Nanobody substitutions against a Herbiconiux DivIVA domain-containing protein

The target is a DivIVA domain-containing protein from Herbiconiux, possibly a single domain of it: MKSQDVQEKTFVGTKWREGYEIDQVDSLLARVQQTLVAYEEGRAASGGIVTADEVVRSRFDQTKFRAGYDQDQVDDFLDEVAVALREREAR

The starting nanobody, numbered sequentially rather than by an antibody scheme, is: QVQLQESGGGLVQAGGSLRLSCVASGRTEDLGAMVWFRQAPGKERKFVAAIAGDYISYAESVKGRFTISRDNAKNTVHLQMNSLKPEDTAVYYCHSFRHRREDDYWGKGTQVTVSS

Computed backbone of the complex, before any changes:
């Protein structure tokens, strides 16, 4: 997974069903993208900005009757992100 | 609850091949990523390969020799291990996690021994 993959990632929006708070998801993905950039540039010294374990354990406020991200799509992508980060951490 | 069971380990000569399987049972809807780790005696557990949806990742030491695949109909993940080397000798563990799930899951491991 490259930092560009995180930057380009999109999710289906929700309104009438429960979703995830958009700003919270975007904030985590911005940190993931910065972490991946650091690895790509050889700067991933002690501690990237976010770890695989932090991604797996992250939680977002749920939305209802307002705009949010599809929960399953976010969960699926964060599983991929966590795998990518664990691979980088094992180097 | 999910239970993971590895199989397919054994003794093989260097240059040989093995195919590991990890079968999941129980609440398989709680599965997300599936990961292979290995641990040699007296060493830390090391990442080998992982699959999450369509995303696949390998440790550099196994790229081009190992192939991970998933059979969702059977809740099974495979690790095809080709061109085996003595340094691949380890207990291989299957691991699974899902974003937001409190529990992650580990199998009991399967021994792989590569003789020179």
């Amino acid at each position: 997974m490259k930092s560009q993959d995180v930057q380009e990632k999109t999710f289906v929006g929700t309104k009438w069903r429960e979703g995830y708070e958009i700003d919270q998801v975007d904030s985590l993905l911005a940190r993931v993208q910065q972490t991946l950039v650091a690895y790509e540039e050889g700067r991933a010294a002690s501690g990237g900005i976010v770890t695989a374990d932090e991604v797996v354990r992250s939680r977002f406020d749920q939305t209802k009757f307002r705009a949010g991200y599809d929960q399953d799509q976010v969960d699926d992508f964060l599983d991929e992100v966590a795998v990518a980060l664990r691979e980088r951490e094992a180097r | 609850q999910v239970q993971l069971q590895e199989s397919g380990g054994g003794l093989v000569q260097a240059g040989g091949s093995l195919r590991l399987s990890c079968v999941a049972s129980g609440r398989t809807e709680d599965l997300g990523a599936m990961v292979w780790f290995r641990q040699a005696p007296g060493k830390e557990r090391k990442f080998v390969a992982a699959i999450a949806g369509d995303y696949i990742s390998y440790a550099e030491s196994v790229k081009g020799r190992f192939t991970i695949s998933r059979d969702n109909a059977k809740n099974t993940v495979h690790l095809q291990m080709n061109s085996l080397k003595p340094e691949d000798t380890a207990v291989y563990y299957c691991h699974s996690f899902r974003h937001r799930r409190e529990d992650d899951y580990w199998g009991k491991g399967t021994q792989v021994t590569v003789s020179s």

All structures and effects on binding described here are computed predictions, not measurements.

Would Tyr55→Lys, in the binder's CDR2, be a gain or a loss for binding?

Prediction: A loss. Tyr55 rests against the target's Met1, Glu80, Val83 and Ala84 and hydrogen-bonds to the Met1 backbone. Lysine keeps only the Glu80 contact. A slender, charged chain is probably a poor cover for this largely nonpolar patch.

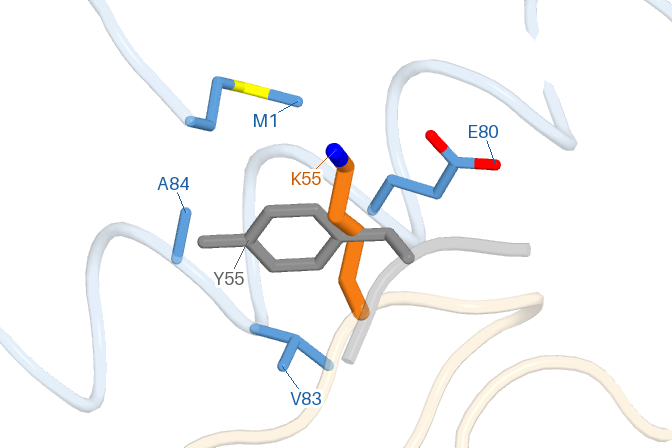
Tyr55→Lys beside target Met1, Glu80, Val83 and Ala84, with the old side chain gray, the new one orange and target residues blue. Only one of the repeated predictions is pictured each time, with dashes for its possible hydrogen bonds; the discussion ignores those that don't recur across predictions.

Is Tyr55→Ile + His95→Gln + His99→Trp, spanning CDR2 and CDR3, an improvement or a regression over the current lead?

Prediction: A large regression, with no reliable bound structure. In the lead, binder His95 hydrogen-bonds to target Arg86, while His99 nestles among target Val56, Phe60, Asp75 and Leu78 and hydrogen-bonds to Ser58, Asp75 and Asp79. Tryptophan may be too bulky there, but no single substitution can be blamed.

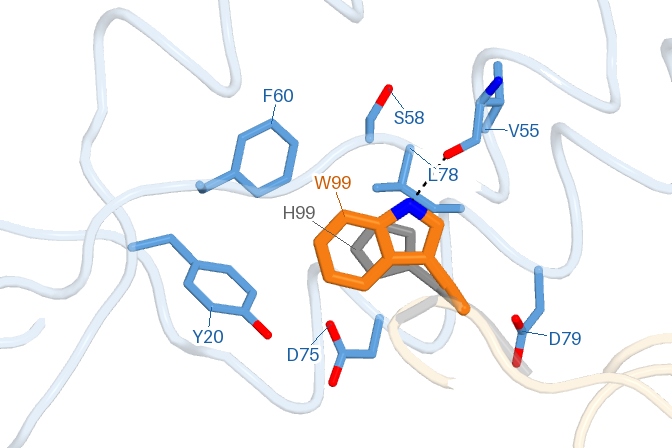
His99→Trp with target Tyr20, Val55, Ser58, Phe60, Asp75, Leu78 and Asp79.

Assume Tyr55→Phe + Phe97→Tyr + Arg101→Tyr were introduced in CDR2 and CDR3. Is binding predicted to drop?

Prediction: No, it stays about level. Phe55 loses the hydrogen bond but covers the same patch, suggesting that the ring matters more than the hydroxyl. Tyr97 trades contact with target Val83 and Arg86 for a hydrogen bond to the Asp79 backbone. Position 101, which only grazed target Arg59, now makes a backbone hydrogen bond to it. Gains and losses may cancel.

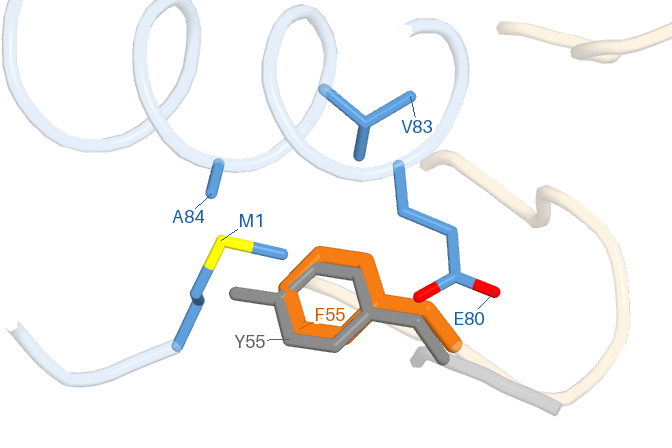
Tyr55→Phe with target Met1, Glu80, Val83 and Ala84.

How does the CDR3 variant Arg98→Lys compare with the current lead in affinity?

Prediction: It matches the lead closely. Lysine gives up arginine's contact with target Asp75 but preserves the salt bridges to Asp76 and Asp79. Positive charge seems to be what this acidic stretch of helix needs.

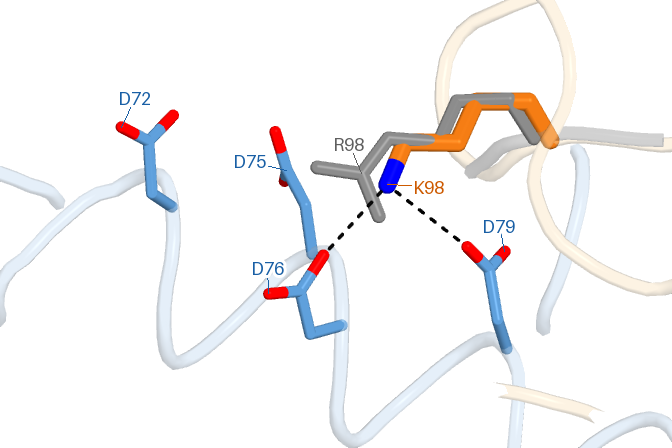
Arg98→Lys with target Asp72, Asp75, Asp76 and Asp79.

Would Tyr55→Trp in CDR2 be a gain or a loss?

Prediction: A loss. Tryptophan still meets target Met1 and Glu80, but loses Val83, Ala84 and the hydrogen bond. Aromatic character alone appears insufficient, as the larger double ring covers less of the patch.

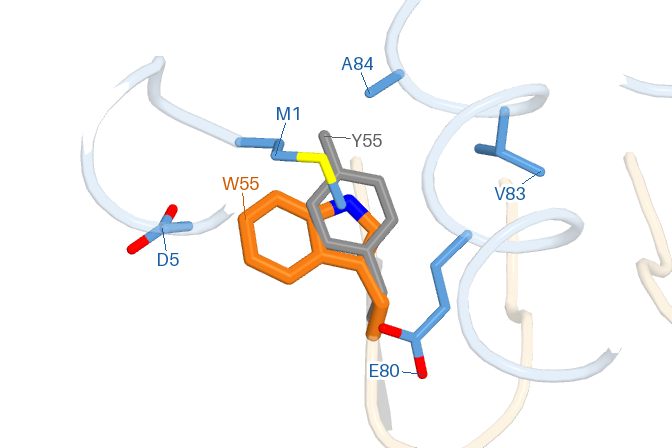
Tyr55→Trp with target Met1, Asp5, Glu80, Val83 and Ala84.

In terms of binding, is Phe97→His in CDR3 an improvement or a regression?

Prediction: An improvement, and it becomes the current lead. Phenylalanine lies against target Val56, Ala82, Val83 and Arg86, whereas histidine lies against Val56, Asp79 and Ala82. A smaller, polar ring may better suit a site bordered by charges. Binder Arg100 also shifts, giving up hydrogen bonds to target Tyr20, Val56 and Arg59 and gaining a salt bridge to Asp72, so the benefit may be partly indirect.

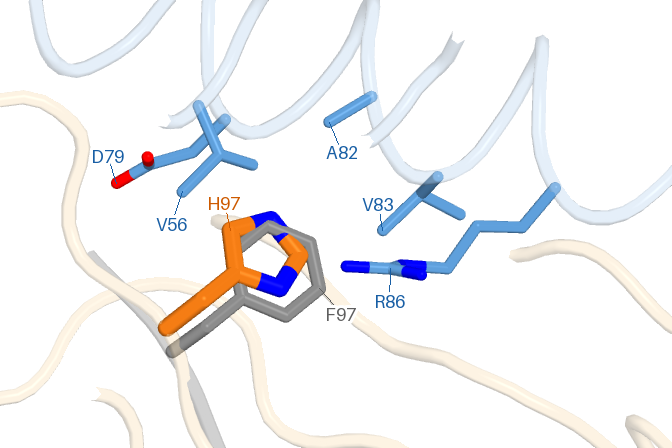
Phe97→His with target Val56, Asp79, Ala82, Val83 and Arg86.

Assume His97→Asn were introduced in CDR3. Is binding predicted to drop?

Prediction: Yes, it drops. Asparagine only brushes target Val56 and loses histidine's contacts with Asp79 and Ala82. Binder Phe47 and Tyr55 shed contacts too. Polarity without a ring's breadth probably leaves the site underfilled.

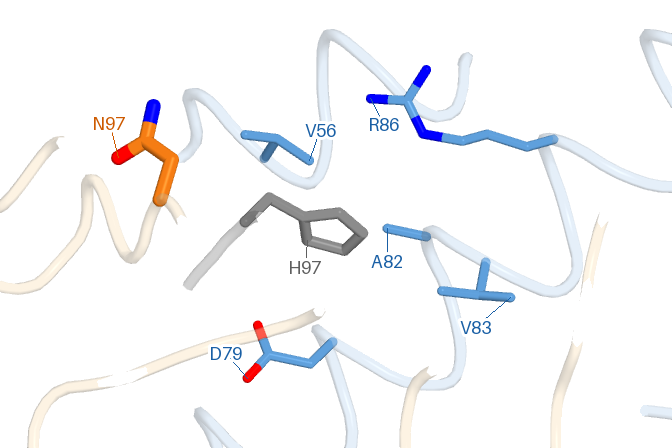
His97→Asn with target Val56, Asp79, Ala82, Val83 and Arg86.

How does Ala52→Val + Tyr55→Phe + Arg100→Gly, spanning CDR2 and CDR3, compare with the current lead?

Prediction: It outperforms the lead, and all three substitutions carry forward. Val52 keeps alanine's contacts with target Asp79 and Glu80 and also reaches Val83. Phe55 stays on target Met1, Glu80 and Val83, without Ala84 or the hydrogen bond. Gly100 forfeits salt bridges to target Asp72 and Asp75, though binder Arg98 takes over the one to Asp72. Fuller packing or a more pliable loop could explain the gain, but neither is tested alone.

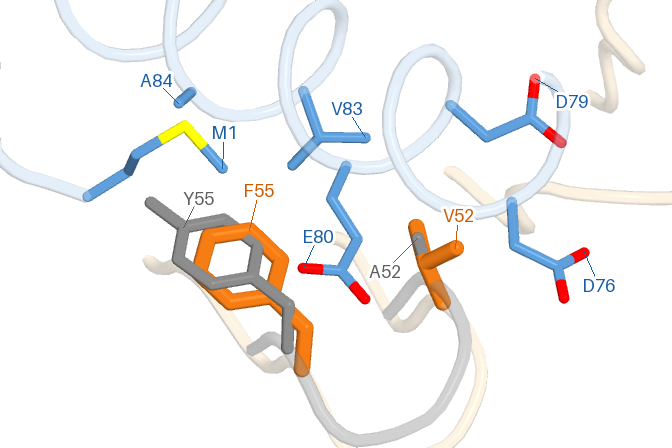
Tyr55→Phe and Ala52→Val with target Met1, Asp76, Asp79, Glu80, Val83 and Ala84.

Would Val52→Ile + His97→Glu + Glu102→Asp, in CDR2 and CDR3, be a gain or a loss?

Prediction: A loss. Ile52 keeps target Asp79 and Glu80 but misses Val83. Glu97 stays on target Val56 and gains a salt bridge to Arg86, and Asp102 turns a glancing contact with target Arg59 into another. However, binder Arg98 loses its bridge to target Asp72. New charge pairs evidently do not guarantee a better design, and the cause remains unresolved.

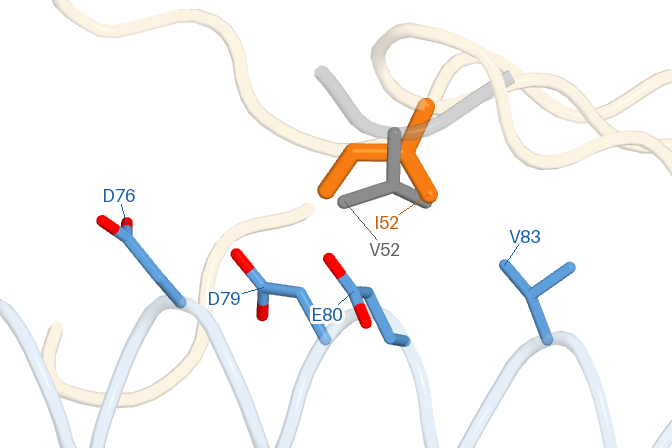
Val52→Ile with target Asp76, Asp79, Glu80 and Val83.

Is Gly53→Arg in CDR2 an improvement or a regression over the current lead?

Prediction: Neither; it performs on par and is not kept. Glycine has no lasting contact, while arginine forms salt bridges with target Asp76 and Glu80. The cost of shedding water and immobilizing a long side chain may offset their attraction.

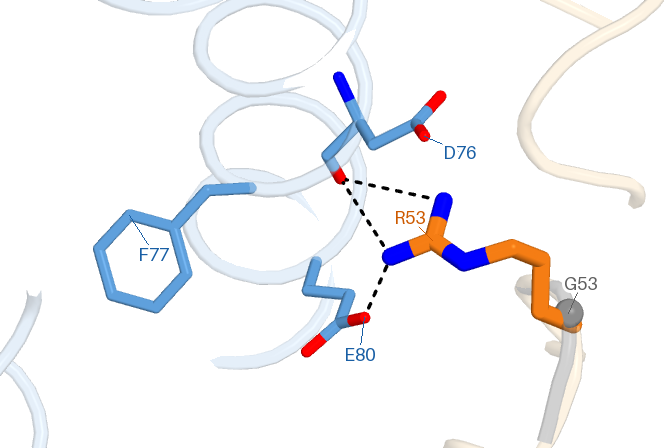
Gly53→Arg with target Asp76, Phe77 and Glu80.

Assume Ser57→Leu were introduced in CDR2. Is binding predicted to drop?

Prediction: No, it rises, making this the current lead. Serine hardly reaches target Val83 and Glu87, whereas leucine settles against both, plausibly burying more nonpolar surface. In the binder's framework, Lys46 and Phe47 also gain hydrogen bonds to the backbone of target Arg91 and Ala90, respectively, although CDR3 loses a few contacts.

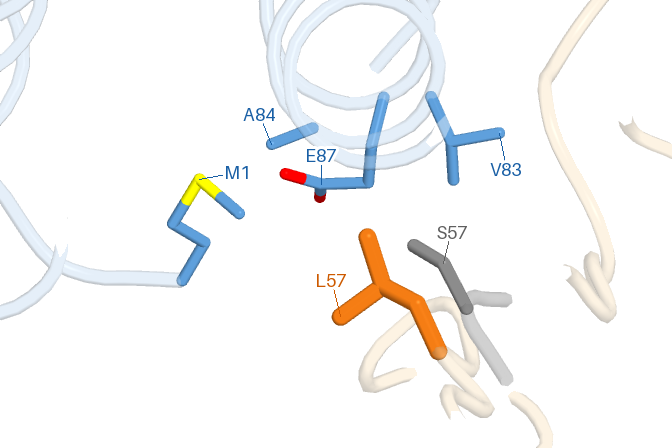
Ser57→Leu with target Met1, Val83, Ala84 and Glu87.

How does the CDR2 variant Leu57→Phe compare with the current lead in affinity?

Prediction: It falls short. The ring keeps target Val83 but exchanges Glu87 for Ala84, and the framework hydrogen bonds to target Ala90 and Arg91 disappear. Leucine's branched shape seems to seat the binder better than a larger, flat ring.

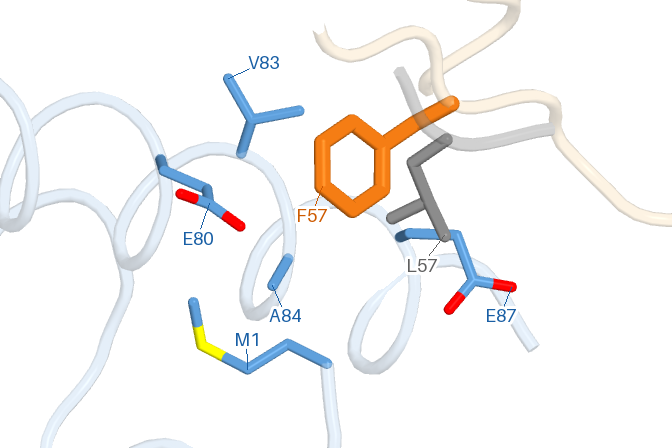
Leu57→Phe with target Met1, Glu80, Val83, Ala84 and Glu87.

Would Gly100→Leu in CDR3 be a gain or a loss?

Prediction: Neither one, so glycine stays. In the current lead, its backbone hydrogen-bonds to target Val56 and Arg59. Leucine retains the Val56 bond and leans against Arg59 instead, while binder Glu102 and Asp104 lose their links to target Arg57. The position appears to tolerate a side chain without needing one.

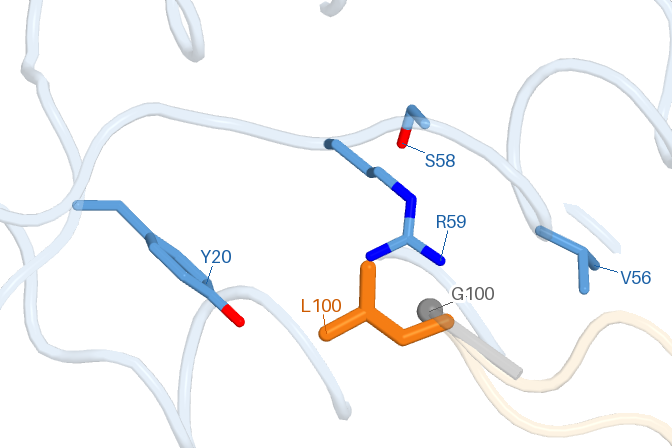
Gly100→Leu with target Tyr20, Val56, Ser58 and Arg59.

Is Val52→Arg + Phe55→Lys + His97→Arg, across CDR2 and CDR3, an improvement or a regression?

Prediction: A large regression, leaving no dependable binding pose. Three closely packed residues become long and positively charged. In the current lead, binder His97 touches target Val56, Asp79, Ala82, Val83 and Arg86 and hydrogen-bonds to Arg86 and the Asp79 backbone. Arginine could crowd this site and repel Arg86. Lys55 already fared poorly alone, but each substitution's share here is unknown.

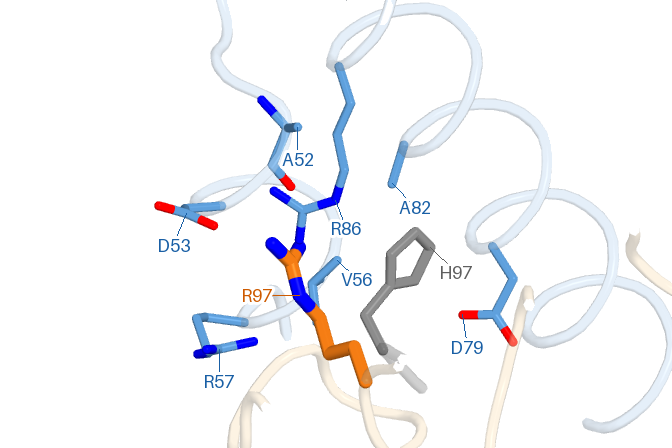
His97→Arg, laid onto the earlier design's pose, with target Ala52, Asp53, Val56, Arg57, Asp79, Ala82 and Arg86.

Assume Gly32→Glu + Arg101→Phe + Asp104→Thr were introduced in CDR1 and CDR3. Is binding predicted to drop?

Prediction: Yes, sharply, and no credible complex emerges. Binder Gly32 sits at the edge of target Asp79, where glutamate could be repelled. Binder Arg101 makes a backbone hydrogen bond to target Arg57. Binder Asp104, though near the like-charged target Asp53, forms salt bridges with Arg57 and Arg86 that threonine cannot replace. Any of these changes may contribute.

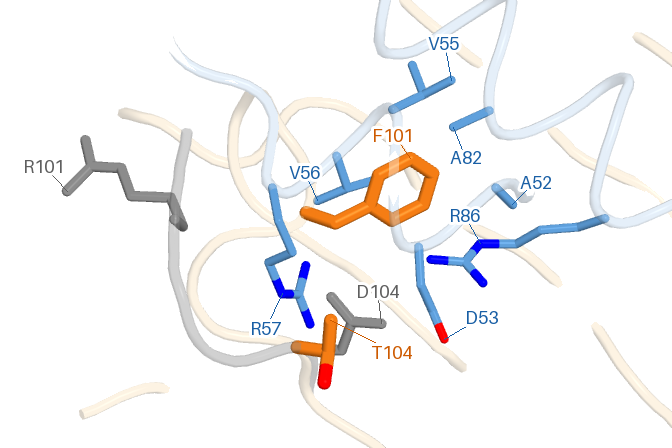
Arg101→Phe and Asp104→Thr, laid onto the earlier design's pose, with target Ala52, Asp53, Val55, Val56, Arg57, Ala82 and Arg86.

How does the CDR3 variant His95→Ile compare with the current lead in affinity?

Prediction: It falls short. Histidine rests against target Arg86, while isoleucine makes no persistent contact, and the framework hydrogen bonds to target Ala90 and Arg91 vanish. A flat, polar ring probably partners arginine better than a branched hydrocarbon does.

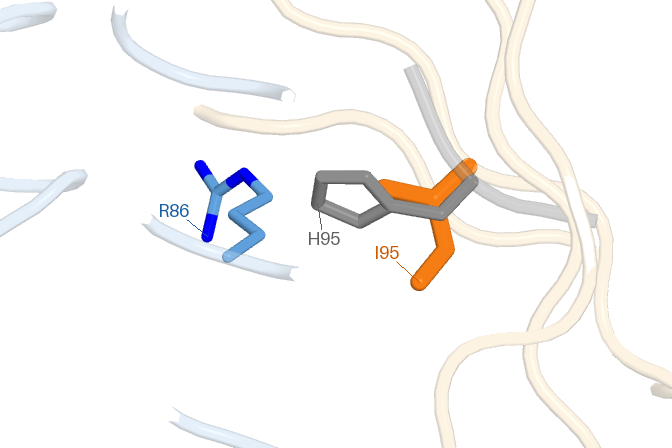
His95→Ile with target Arg86.

The best design overall carries Ala52→Val + Tyr55→Phe + Ser57→Leu + Phe97→His + Arg100→Gly. It has a confidently modelled interface and is predicted to bind far better than the starting nanobody.

Its sequence is: QVQLQESGGGLVQAGGSLRLSCVASGRTEDLGAMVWFRQAPGKERKFVAAIVGDFILYAESVKGRFTISRDNAKNTVHLQMNSLKPEDTAVYYCHSHRHGREDDYWGKGTQVTVSS

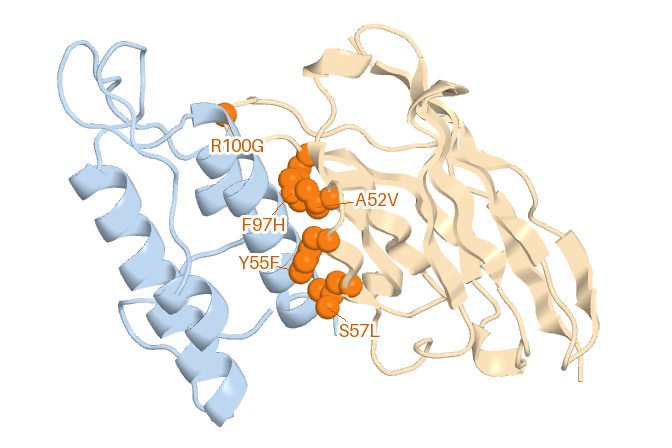
The whole final complex, with the target pale blue, the binder pale orange and side chains that differ from the start as orange spheres.

For this target, the predictions favor well-fitted nonpolar side chains in CDR2, along the helix face around target Val83: a single aromatic ring at binder position 55, leucine at 57, and valine at 52, though valine's benefit is not isolated. Framework Phe37, Lys46 and Phe47 extend the interface toward the target's C-terminus.

In CDR3, they favor histidine at 95 against target Arg86, and at 97 between target Val56 and Arg86. His99 is worth preserving for its packing and hydrogen bonds. Position 98 suits arginine or lysine opposite the target's aspartates, while acidic binder residues 102 and 104 pair with target arginines. Position 100 works through its backbone and accepts glycine or leucine.

The predictions argue against lysine or tryptophan at binder position 55, phenylalanine at 57, isoleucine at 95 and asparagine at 97, and against replacing several close contacts at once with long, charged side chains. Added salt bridges bring no clear predicted benefit here; side chains matched to their sites in size and shape do better.